User: The target is a tautomerase family protein from Bacteroidota: MPLIRISLSDSYQQETIDLVSSAIHQALIDVFRIPKDDYFHIIECLNEKYLKYPETYLGIKHSSKIVYIHIFAAKGRTIKQKKLLYKAITDNINADASIPPNEVIILLNEIEGKENWSFGNGAIQNPKHI
The starting antibody Fv, numbered sequentially along each chain, is: VH: EVKLEESGAELVRPGASVTLSCAASGYTFTDYLIHWVKQPPVGGLEWIGTLLAERDIKAYNQNFKGRATLTADKSSSTAYMELRSLTSEDSAVYYCTRGERSKGEEPGAYRFAYWGQGTSVTVSS VL: DIQMTQSPSSLSASLGGKVTITCQSSQDISKYLGWYQHKPGKGPRLLIHYADKLAPDIPSRFSGSGSGRDYSFSISNLEPEDTATYYCLQKYEGPLTFGAGTKLELK

The two are predicted to dock like this:
């Protein structure tokens, strides 16, 4: 069910972008226990002039290699599960796509209730795994 | 036990192609990336590329793009690397190694802990 | 690309002694560095991960240290089996790059 938006530089090769997407999805499977086929990604490849970031934030360095990840997921996961997810996403992107861990920024938006999703046909569905 | 078993030594002529294999066992093949690494007779190791068999995603070092092709057979849990247009500079030992993925609390730091034994490729006229 | 400068290129040492090998990266790699032992006819063996952590089943006579751009690897109480080539590998940013290696021989 989660919807993920990925925003990164258009200087990344398509294959690298595909590995980033796969790395995020696997982390969601492993930590949030989503079904493997619940793969909803929007990938925004932007010219670097449209990616704004502080060069240093809270002691963490960023560059044009920055990867913004915005996750829309159902409410109900614990703080421990969220911490594990952020680490798994970051570790998987580094392992699979060779992107420095400090470049990965994650924002999790929780959505309360199945009535706040529509997967098509203008209707509320009742998926079993949210 | 995780094992990566590579194909046997190859003696090939310049301009030819070779296909190397890496048979995986002791884990679910499609859950992990396979990486390929070149060890020339002189100099350091060089990363060639990576394959995620589950989604057929392949990424290559620019030095090998256009000459290397990574594939897999999921039913036999085997990864393949084809090298084309061989020159004497391609004479090397070629390794496969498994990429790791994090399971939350498990450290991702064990990446590249499992390696094949290497395949020697000799390119001679 | 991140260059890894490994030194020395070769070493000779006595049984029971200690050796130290260094790697310097061309930029900060935040301890994303592994140390590998390589013997002919075998695949590389992971000894140290994350710059200073022992891999499973590796004797504590192997050690690593460092941060930023400067990393060290040491073997104490040298044994005959330690004759090998040793490599650092940076795992911070692609393309992944290795040091040129250090060939260790025991007298």
């Amino acid at each position: 069910m989660p919807l993920i938006r990925i925003s990164l530089s258009d200087s990344y090769q398509q294959e690298t972008i595909d590995l980033v997407s796969s790395a995020i999805h696997q982390a969601l499977i492993d930590v949030f226990r989503i079904p493997k086929d619940d793969y909803f990604h929007i990938i925004e490849c932007l010219n670097e002039k449209y990616l704004k970031y502080p060069e240093t934030y809270l002691g963490i360095k960023h560059s044009s290699k920055i990867v913004y990840i915005h996750i829309f997921a159902a409410k109900g996961r614990t703080i421990k599960q969220k911490k594990l997810l952020y680490k798994a996403i970051t570790d998987n992107i580094n392992a699979d796509a060779s992107i420095p861990p400090n470049e990965v920024i994650i924002l999790l938006n929780e959505i309360e209730g199945k009535e706040n999703w529509s997967f098509g046909n203008g209707a509320i569905q009742n998926p079993k795994h949210i | 036990e995780v094992k990566l078993e590579e194909s046997g030594a190859e003696l090939v002529r310049p301009g030819a192609s070779v296909t190397l294999s890496c048979a995986a066992s002791g884990y679910t093949f499609t859950d992990y990336l396979i990486h390929w690494v070149k060890q020339p007779p002189v100099g350091g190791l060089e990363w060639i590329g990576t394959l995620l068999a589950e989604r057929d995603i392949k990424a290559y070092n620019q030095n090998f793009k256009g000459r290397a092709t990574l594939t897999a057979d999921k039913s036999s849990s085997t990864a393949y690397m084809e090298l084309r247009s061989l020159t004497s500079e391609d004479s090397a030992v070629y390794y496969c190694t498994r990429g790791e993925r994090s399971k939350g609390e498990e450290p991702g730091a064990y990446r590249f802990a499992y390696w094949g034994q290497g395949t020697s490729v000799t390119v001679s006229s | 690309d991140i260059q890894m400068t490994q030194s020395p290129s070769s070493l000779s040492a006595s049984l029971g002694g200690k050796v130290t090998i260094t790697c310097q990266s061309s930029q900060d790699i935040s301890k994303y560095l592994g140390w590998y032992q390589h013997k002919p006819g075998k695949g590389p063996r992971l000894l140290i991960h994350y710059a200073d952590k022992l891999a499973p089943d590796i004797p504590s006579r192997f050690s690593g240290s460092g941060s930023g751009r400067d990393y060290s690897f040491s073997i104490s109480n040298l044994e005959p089996e330690d004759t090998a080539t040793y490599y650092c590998l940076q795992k911070y940013e692609g393309p992944l790059t290795f040091g040129a290696g250090t060939k260790l021989e025991l007298k």

Model: All structures and effects on binding here are computed predictions, not measurements.

User: Heavy I57 rests against target D18 and L19, heavy K103 salt-bridges target D30, and light Y32 meets target N94 and P101. Is heavy I57→K + heavy K103→T + light Y32→W likely to harm binding?

Model: Yes, it is likely harmful, so the start remains the running best. No reliable pose emerges, though threonine cannot keep the salt bridge, which may contribute.

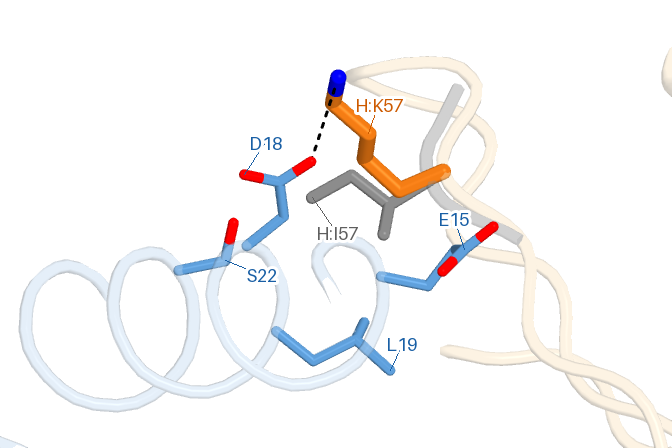
Heavy I57→K, old side chain gray and new orange, with target E15, D18, L19 and S22 in blue. Only one of the repeated predictions is pictured each time, with dashes for its possible hydrogen bonds; the discussion ignores those that don't recur across predictions.

User: Heavy E54 grazes target Q26, and heavy E105 target L84. Does heavy E54→S + E105→W sacrifice binding strength?

Model: Yes, predicted strength falls sharply, and the pose is uncertain. Such faint original contacts do not explain the drop.

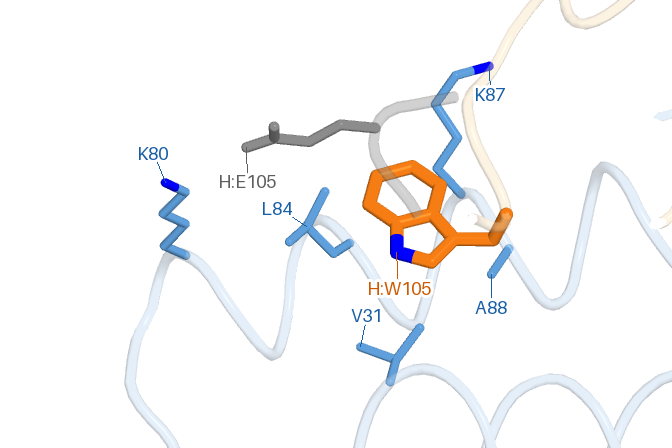
Heavy E105→W, overlaid on the earlier pose, near target V31, L84 and K87.

User: Heavy L33 lies against target D96. Does heavy L33→F + heavy E105→D + light Y32→F hold the target more firmly than the running best?

Model: No, far less firmly in the prediction, with no dependable placement. Extra bulk beside target D96 or the lost tyrosine hydroxyl could matter.

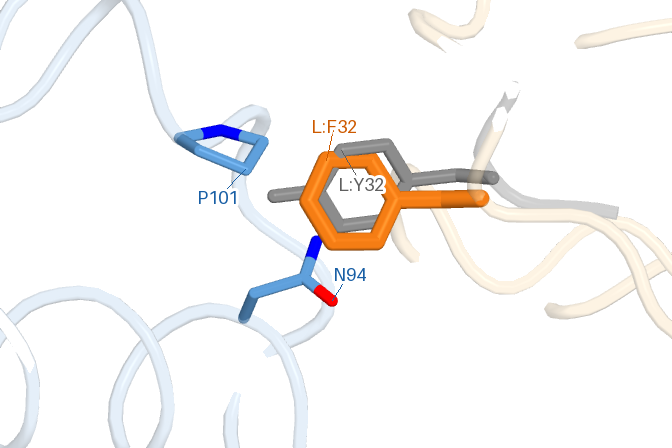
Light Y32→F, overlaid on the earlier pose, beside target N94 and P101.

User: Heavy L52 brushes target L19 and S22. Heavy R101 hydrogen-bonds to target S22, touches Q26 and N92, and salt-bridges D96. Is heavy L52→T + R101→S likely to hurt?

Model: Yes, likely badly. The pose is unresolved, but serine is probably too short to replace arginine's polar network, and it lacks the charge.

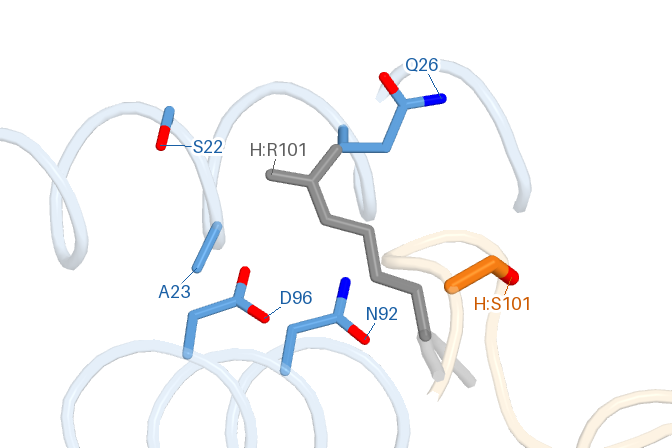
Heavy R101→S among target S22, Q26, N92 and D96.

User: Heavy G104 skims target V31, L84, K87 and A88, while light G94 shares a backbone hydrogen bond with target S98. Does heavy G104→R + light Y32→F + light G94→P cost strength?

Model: Yes, the computed loss is large, with no trustworthy pose. Both glycine sites may need flexibility or a small residue, and proline also removes a backbone hydrogen-bond donor.

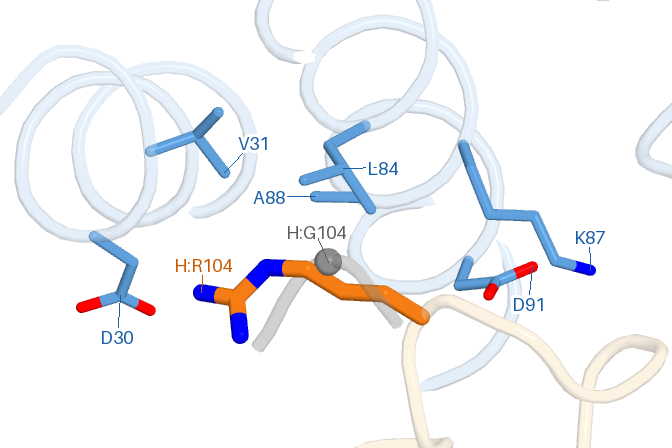
Heavy G104→R near target V31, L84, K87 and A88.

User: Heavy G108 and Y110 lack steady target contacts. Light Y92 rests on target P100 and P101, hydrogen-bonding to N102 and, through its backbone, N94. Does heavy G108→S + heavy Y110→K + light Y92→W bind more firmly?

Model: Yes, it is predicted to, and becomes the running best. Light W92 keeps those contacts, except that packing replaces the bond to target N102. Heavy S108 grazes target D91, and heavy K110 has no steady partner. These small shifts leave the gain unexplained.

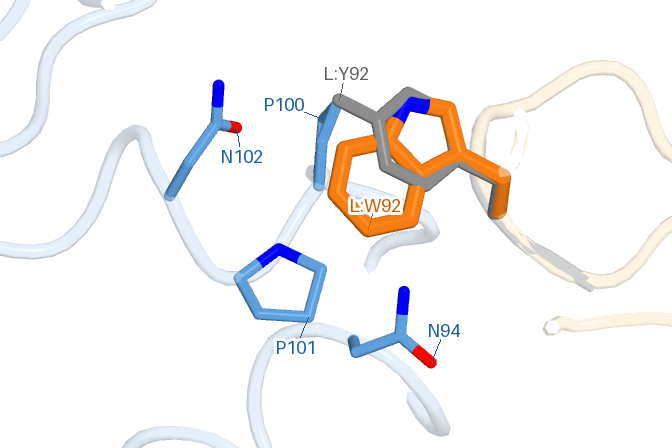
Light Y92→W against target N94, P100, P101 and N102.

User: Heavy R101 now touches target Q26 and salt-bridges D30, while light L96 brushes target S98. Is heavy R101→T + light L96→N likely to be harmful?

Model: Yes, likely harmful. Light N96 hydrogen-bonds to target S98, but heavy T101 only skims target N92 and D96, and heavy S102 loses target D91. The new bonding probably cannot repay losing the arginine.

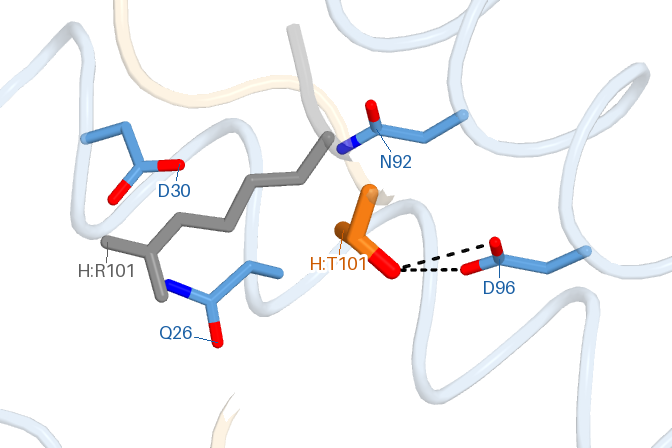
Heavy R101→T with target Q26, D30, N92 and D96.

User: Heavy K103 and G104 both graze target L84 and A88, the lysine also nearing D30. Does heavy K103→N + heavy G104→D + light L96→D sacrifice strength?

Model: Yes, modelled strength drops. Heavy N103 and light D96 make only faint contacts, and heavy D104 makes no steady one. A more negative heavy loop may sit poorly near target D30.

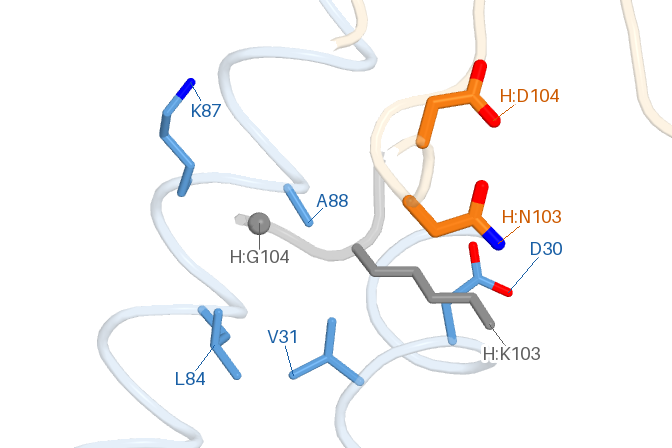
Heavy K103→N + G104→D near target D30, V31, L84 and A88.

User: Heavy L33 still meets target D96, and light W92 covers target P100 through N102. Does heavy L33→P + light W92→Y tighten the hold?

Model: No, the expected hold is about as firm, and the running best stays. Heavy P33 scarcely reaches target D96, while light Y92 regains its bond to target N102. Either aromatic seems to suit this proline surface.

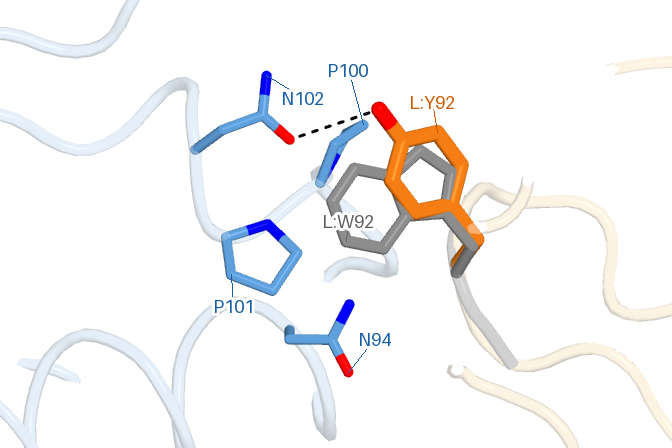
Light W92→Y beside target N94, P100, P101 and N102.

User: Heavy L52 brushes target S22, and heavy K103 and G104 still skim target L84 and A88. Is heavy L52→P + K103→R + G104→P likely to harm binding?

Model: Yes, likely severely. Heavy P52 contacts target L19 and heavy P104 target D30, but heavy R103 has no steady partner. Heavy R55 loses target Y39, and heavy K65 its bond to target Q13. The prolines may reshape the loops and shift the antibody.

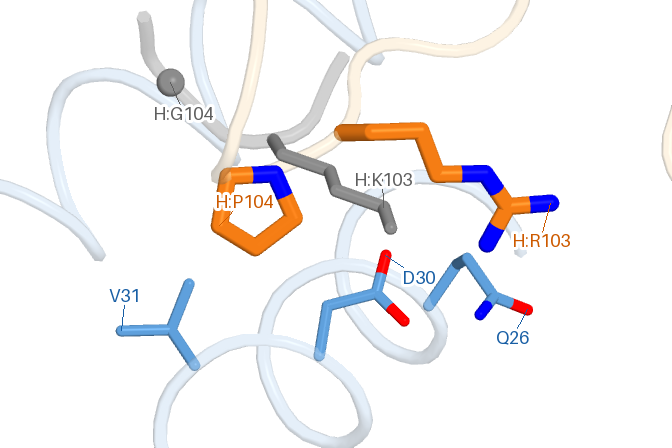
Heavy G104→P + K103→R near target Q26, D30 and V31, with the old binder overlaid on the new pose.

User: Heavy I57 sits on target D18 and L19, heavy R111 bonds to the backbone of target N94 and A95, and light G94 to that of target S98. Does heavy I57→W + heavy R111→P + light G94→P give up strength?

Model: Yes, a great deal of predicted strength, and no pose is convincing. Proline cannot supply arginine's hydrogen bonds, and tryptophan may crowd the target helix.

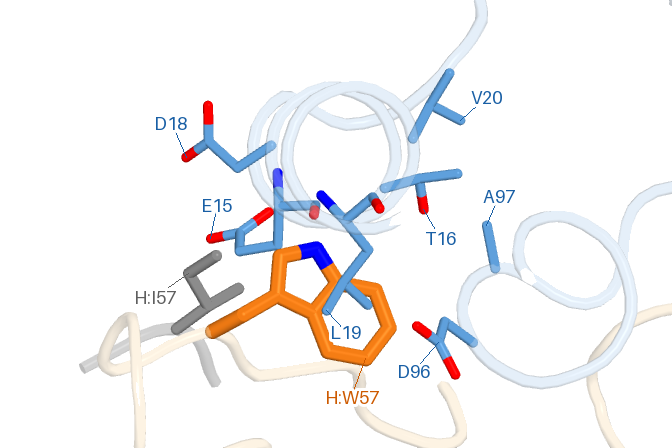
Heavy I57→W, overlaid on the earlier pose, near target E15, D18 and L19.

User: Heavy R55 touches target Y39, heavy R101 target Q26 and D30, and light Y32 target N94 and P101. Is the target held more firmly with heavy R55→M + heavy R101→N + light Y32→P?

Model: No, the computed hold is much weaker and the placement unreliable. Removing two positive charges and an aromatic ring probably weakens several patches at once.

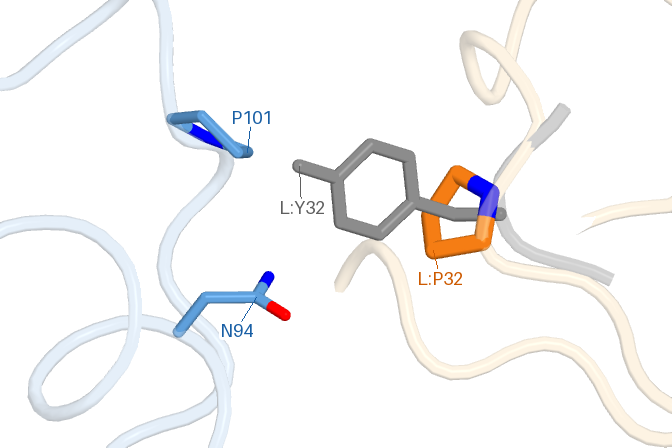
Light Y32→P, overlaid on the earlier pose, by target N94 and P101.

User: Heavy S102 touches target A88 and hydrogen-bonds to D91 and N92. The backbone of light K91 bonds to target N94. Is heavy S102→F + light K91→V likely to be harmful?

Model: No, likely beneficial, and both mutations join the running best. Heavy F102 lies across target K87, A88 and D91, while light V91 keeps the backbone bond. Heavy K65 gains a salt bridge to target E15, and heavy S108 settles against target D91. The ring plausibly covers the helix better, though its effect is not isolated.

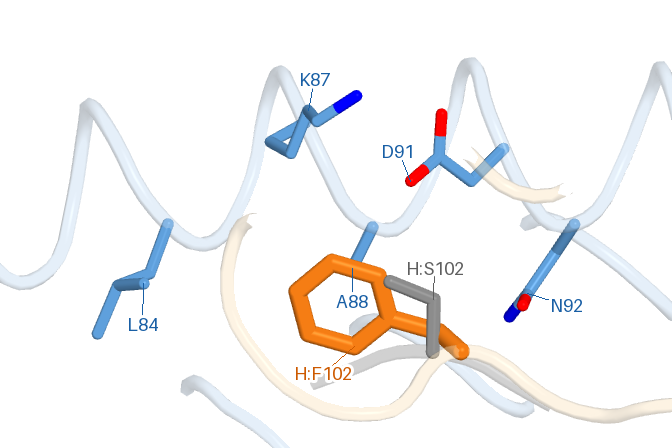
Heavy S102→F along target L84, K87, A88, D91 and N92.

User: With heavy I57 on target D18 and L19, and light Y32 on target N94 and P101, does heavy I57→L + light Y32→I sacrifice strength?

Model: Yes, predicted strength declines. Heavy L57 keeps its contacts, but light I32 loses target P101 and only grazes N94. A flat ring probably fits there better than a branched side chain.

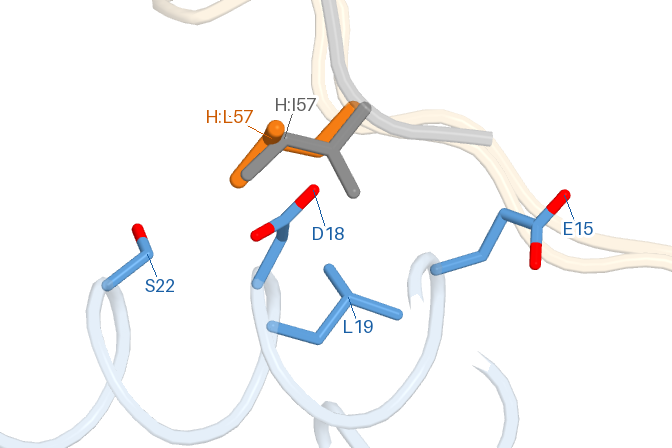
Heavy I57→L beside target E15, D18, L19 and S22.

User: Heavy K58 brushes target E15, heavy P107 skims target K87, and heavy S108 rests on target D91. Does heavy K58→A + P107→S + S108→V bind more firmly?

Model: Yes, far more firmly as modelled, making it the running best. Heavy V108 covers target D91 and A95, while heavy A58 and S107 make little or no contact. Heavy I57 gains packing against target E15, and heavy R101 against target D96. Valine's added nonpolar surface may help, as may a looser loop.

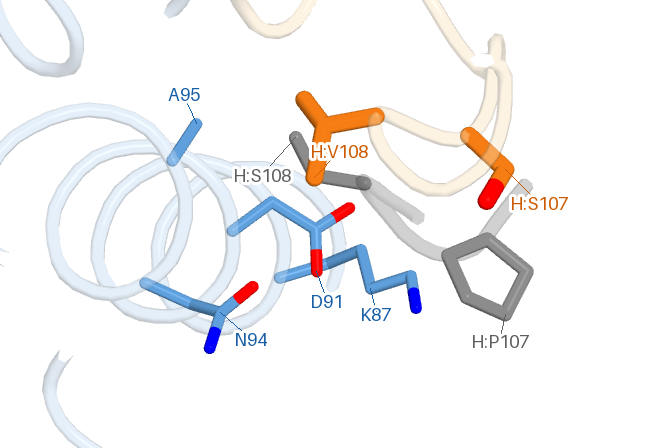
Heavy S108→V + P107→S near target K87, D91, N94 and A95.

User: Heavy A58 grazes target E15, while heavy F102 and V108 line the target helix from L84 to A95. Is heavy A58→P + F102→S + V108→T likely to hurt?

Model: Yes, likely so. Heavy P58 still grazes target E15, and heavy S102 hydrogen-bonds to target D91, but heavy T108 has no steady contact. Heavy R101 switches its salt bridge from target D96 to D30. This helix face appears to prefer nonpolar cover to hydroxyls.

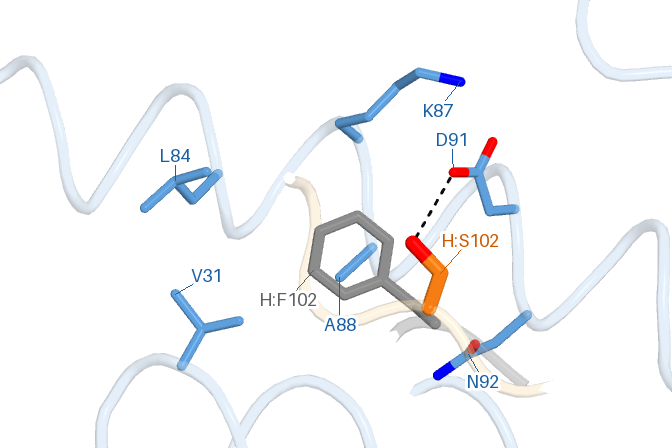
Heavy F102→S by target L84, K87, A88 and D91.

User: Heavy T50 skims target L19 and D96, heavy F102 covers target L84, K87, A88 and D91, and heavy E105 brushes target L84. Does heavy T50→P + F102→Y + E105→M cost strength?

Model: No, expected strength is roughly preserved, and the running best stays. Heavy Y102 meets target V31, A88 and D91, heavy M105 rests on target L84, and heavy P50 remains peripheral. Tyrosine apparently provides similar cover.

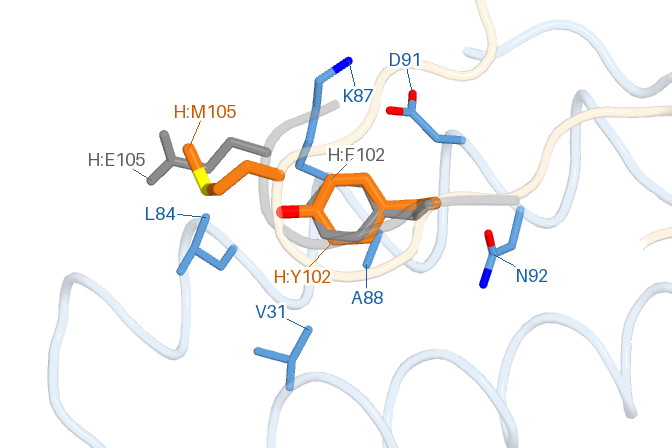
Heavy F102→Y + E105→M with target V31, L84, A88 and D91.

User: Which design is best overall?

Model: This one, with a confidently modelled interface and far better predicted binding than the start: VH: EVKLEESGAELVRPGASVTLSCAASGYTFTDYLIHWVKQPPVGGLEWIGTLLAERDIAAYNQNFKGRATLTADKSSSTAYMELRSLTSEDSAVYYCTRGERFKGEESVAKRFAYWGQGTSVTVSS VL: DIQMTQSPSSLSASLGGKVTITCQSSQDISKYLGWYQHKPGKGPRLLIHYADKLAPDIPSRFSGSGSGRDYSFSISNLEPEDTATYYCLQVWEGPLTFGAGTKLELK
It carries heavy K58→A + S102→F + P107→S + G108→V + Y110→K and light K91→V + Y92→W.

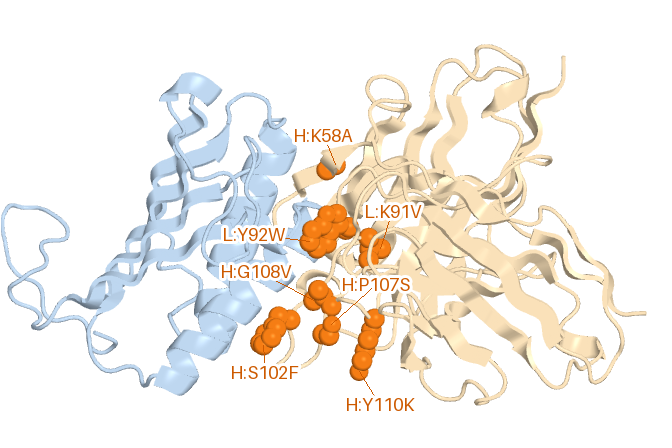
The final complex, target pale blue and binder pale orange, with side chains that differ from the start as orange spheres.

User: What does this target want from a binder?

Model: The predictions favor nonpolar cover on the target helix from L84 to A95, using an aromatic at heavy 102 and valine at heavy 108. Around target P100 and P101, they favor tyrosine at light 32 and tryptophan or tyrosine at light 92.

They also favor keeping heavy I57 against target L19, heavy R101 within reach of target D96 or D30, and heavy R111 bonded to target N94. Heavy K65 pairs with target E15 and light E93 with target K65, though neither pairing is tested by mutation.

The predictions argue against shortening heavy R101, replacing heavy K103, heavy G104 or light Y32, and putting proline at light 94 or heavy 111. Every design combines mutations, so each single-position preference is an inference.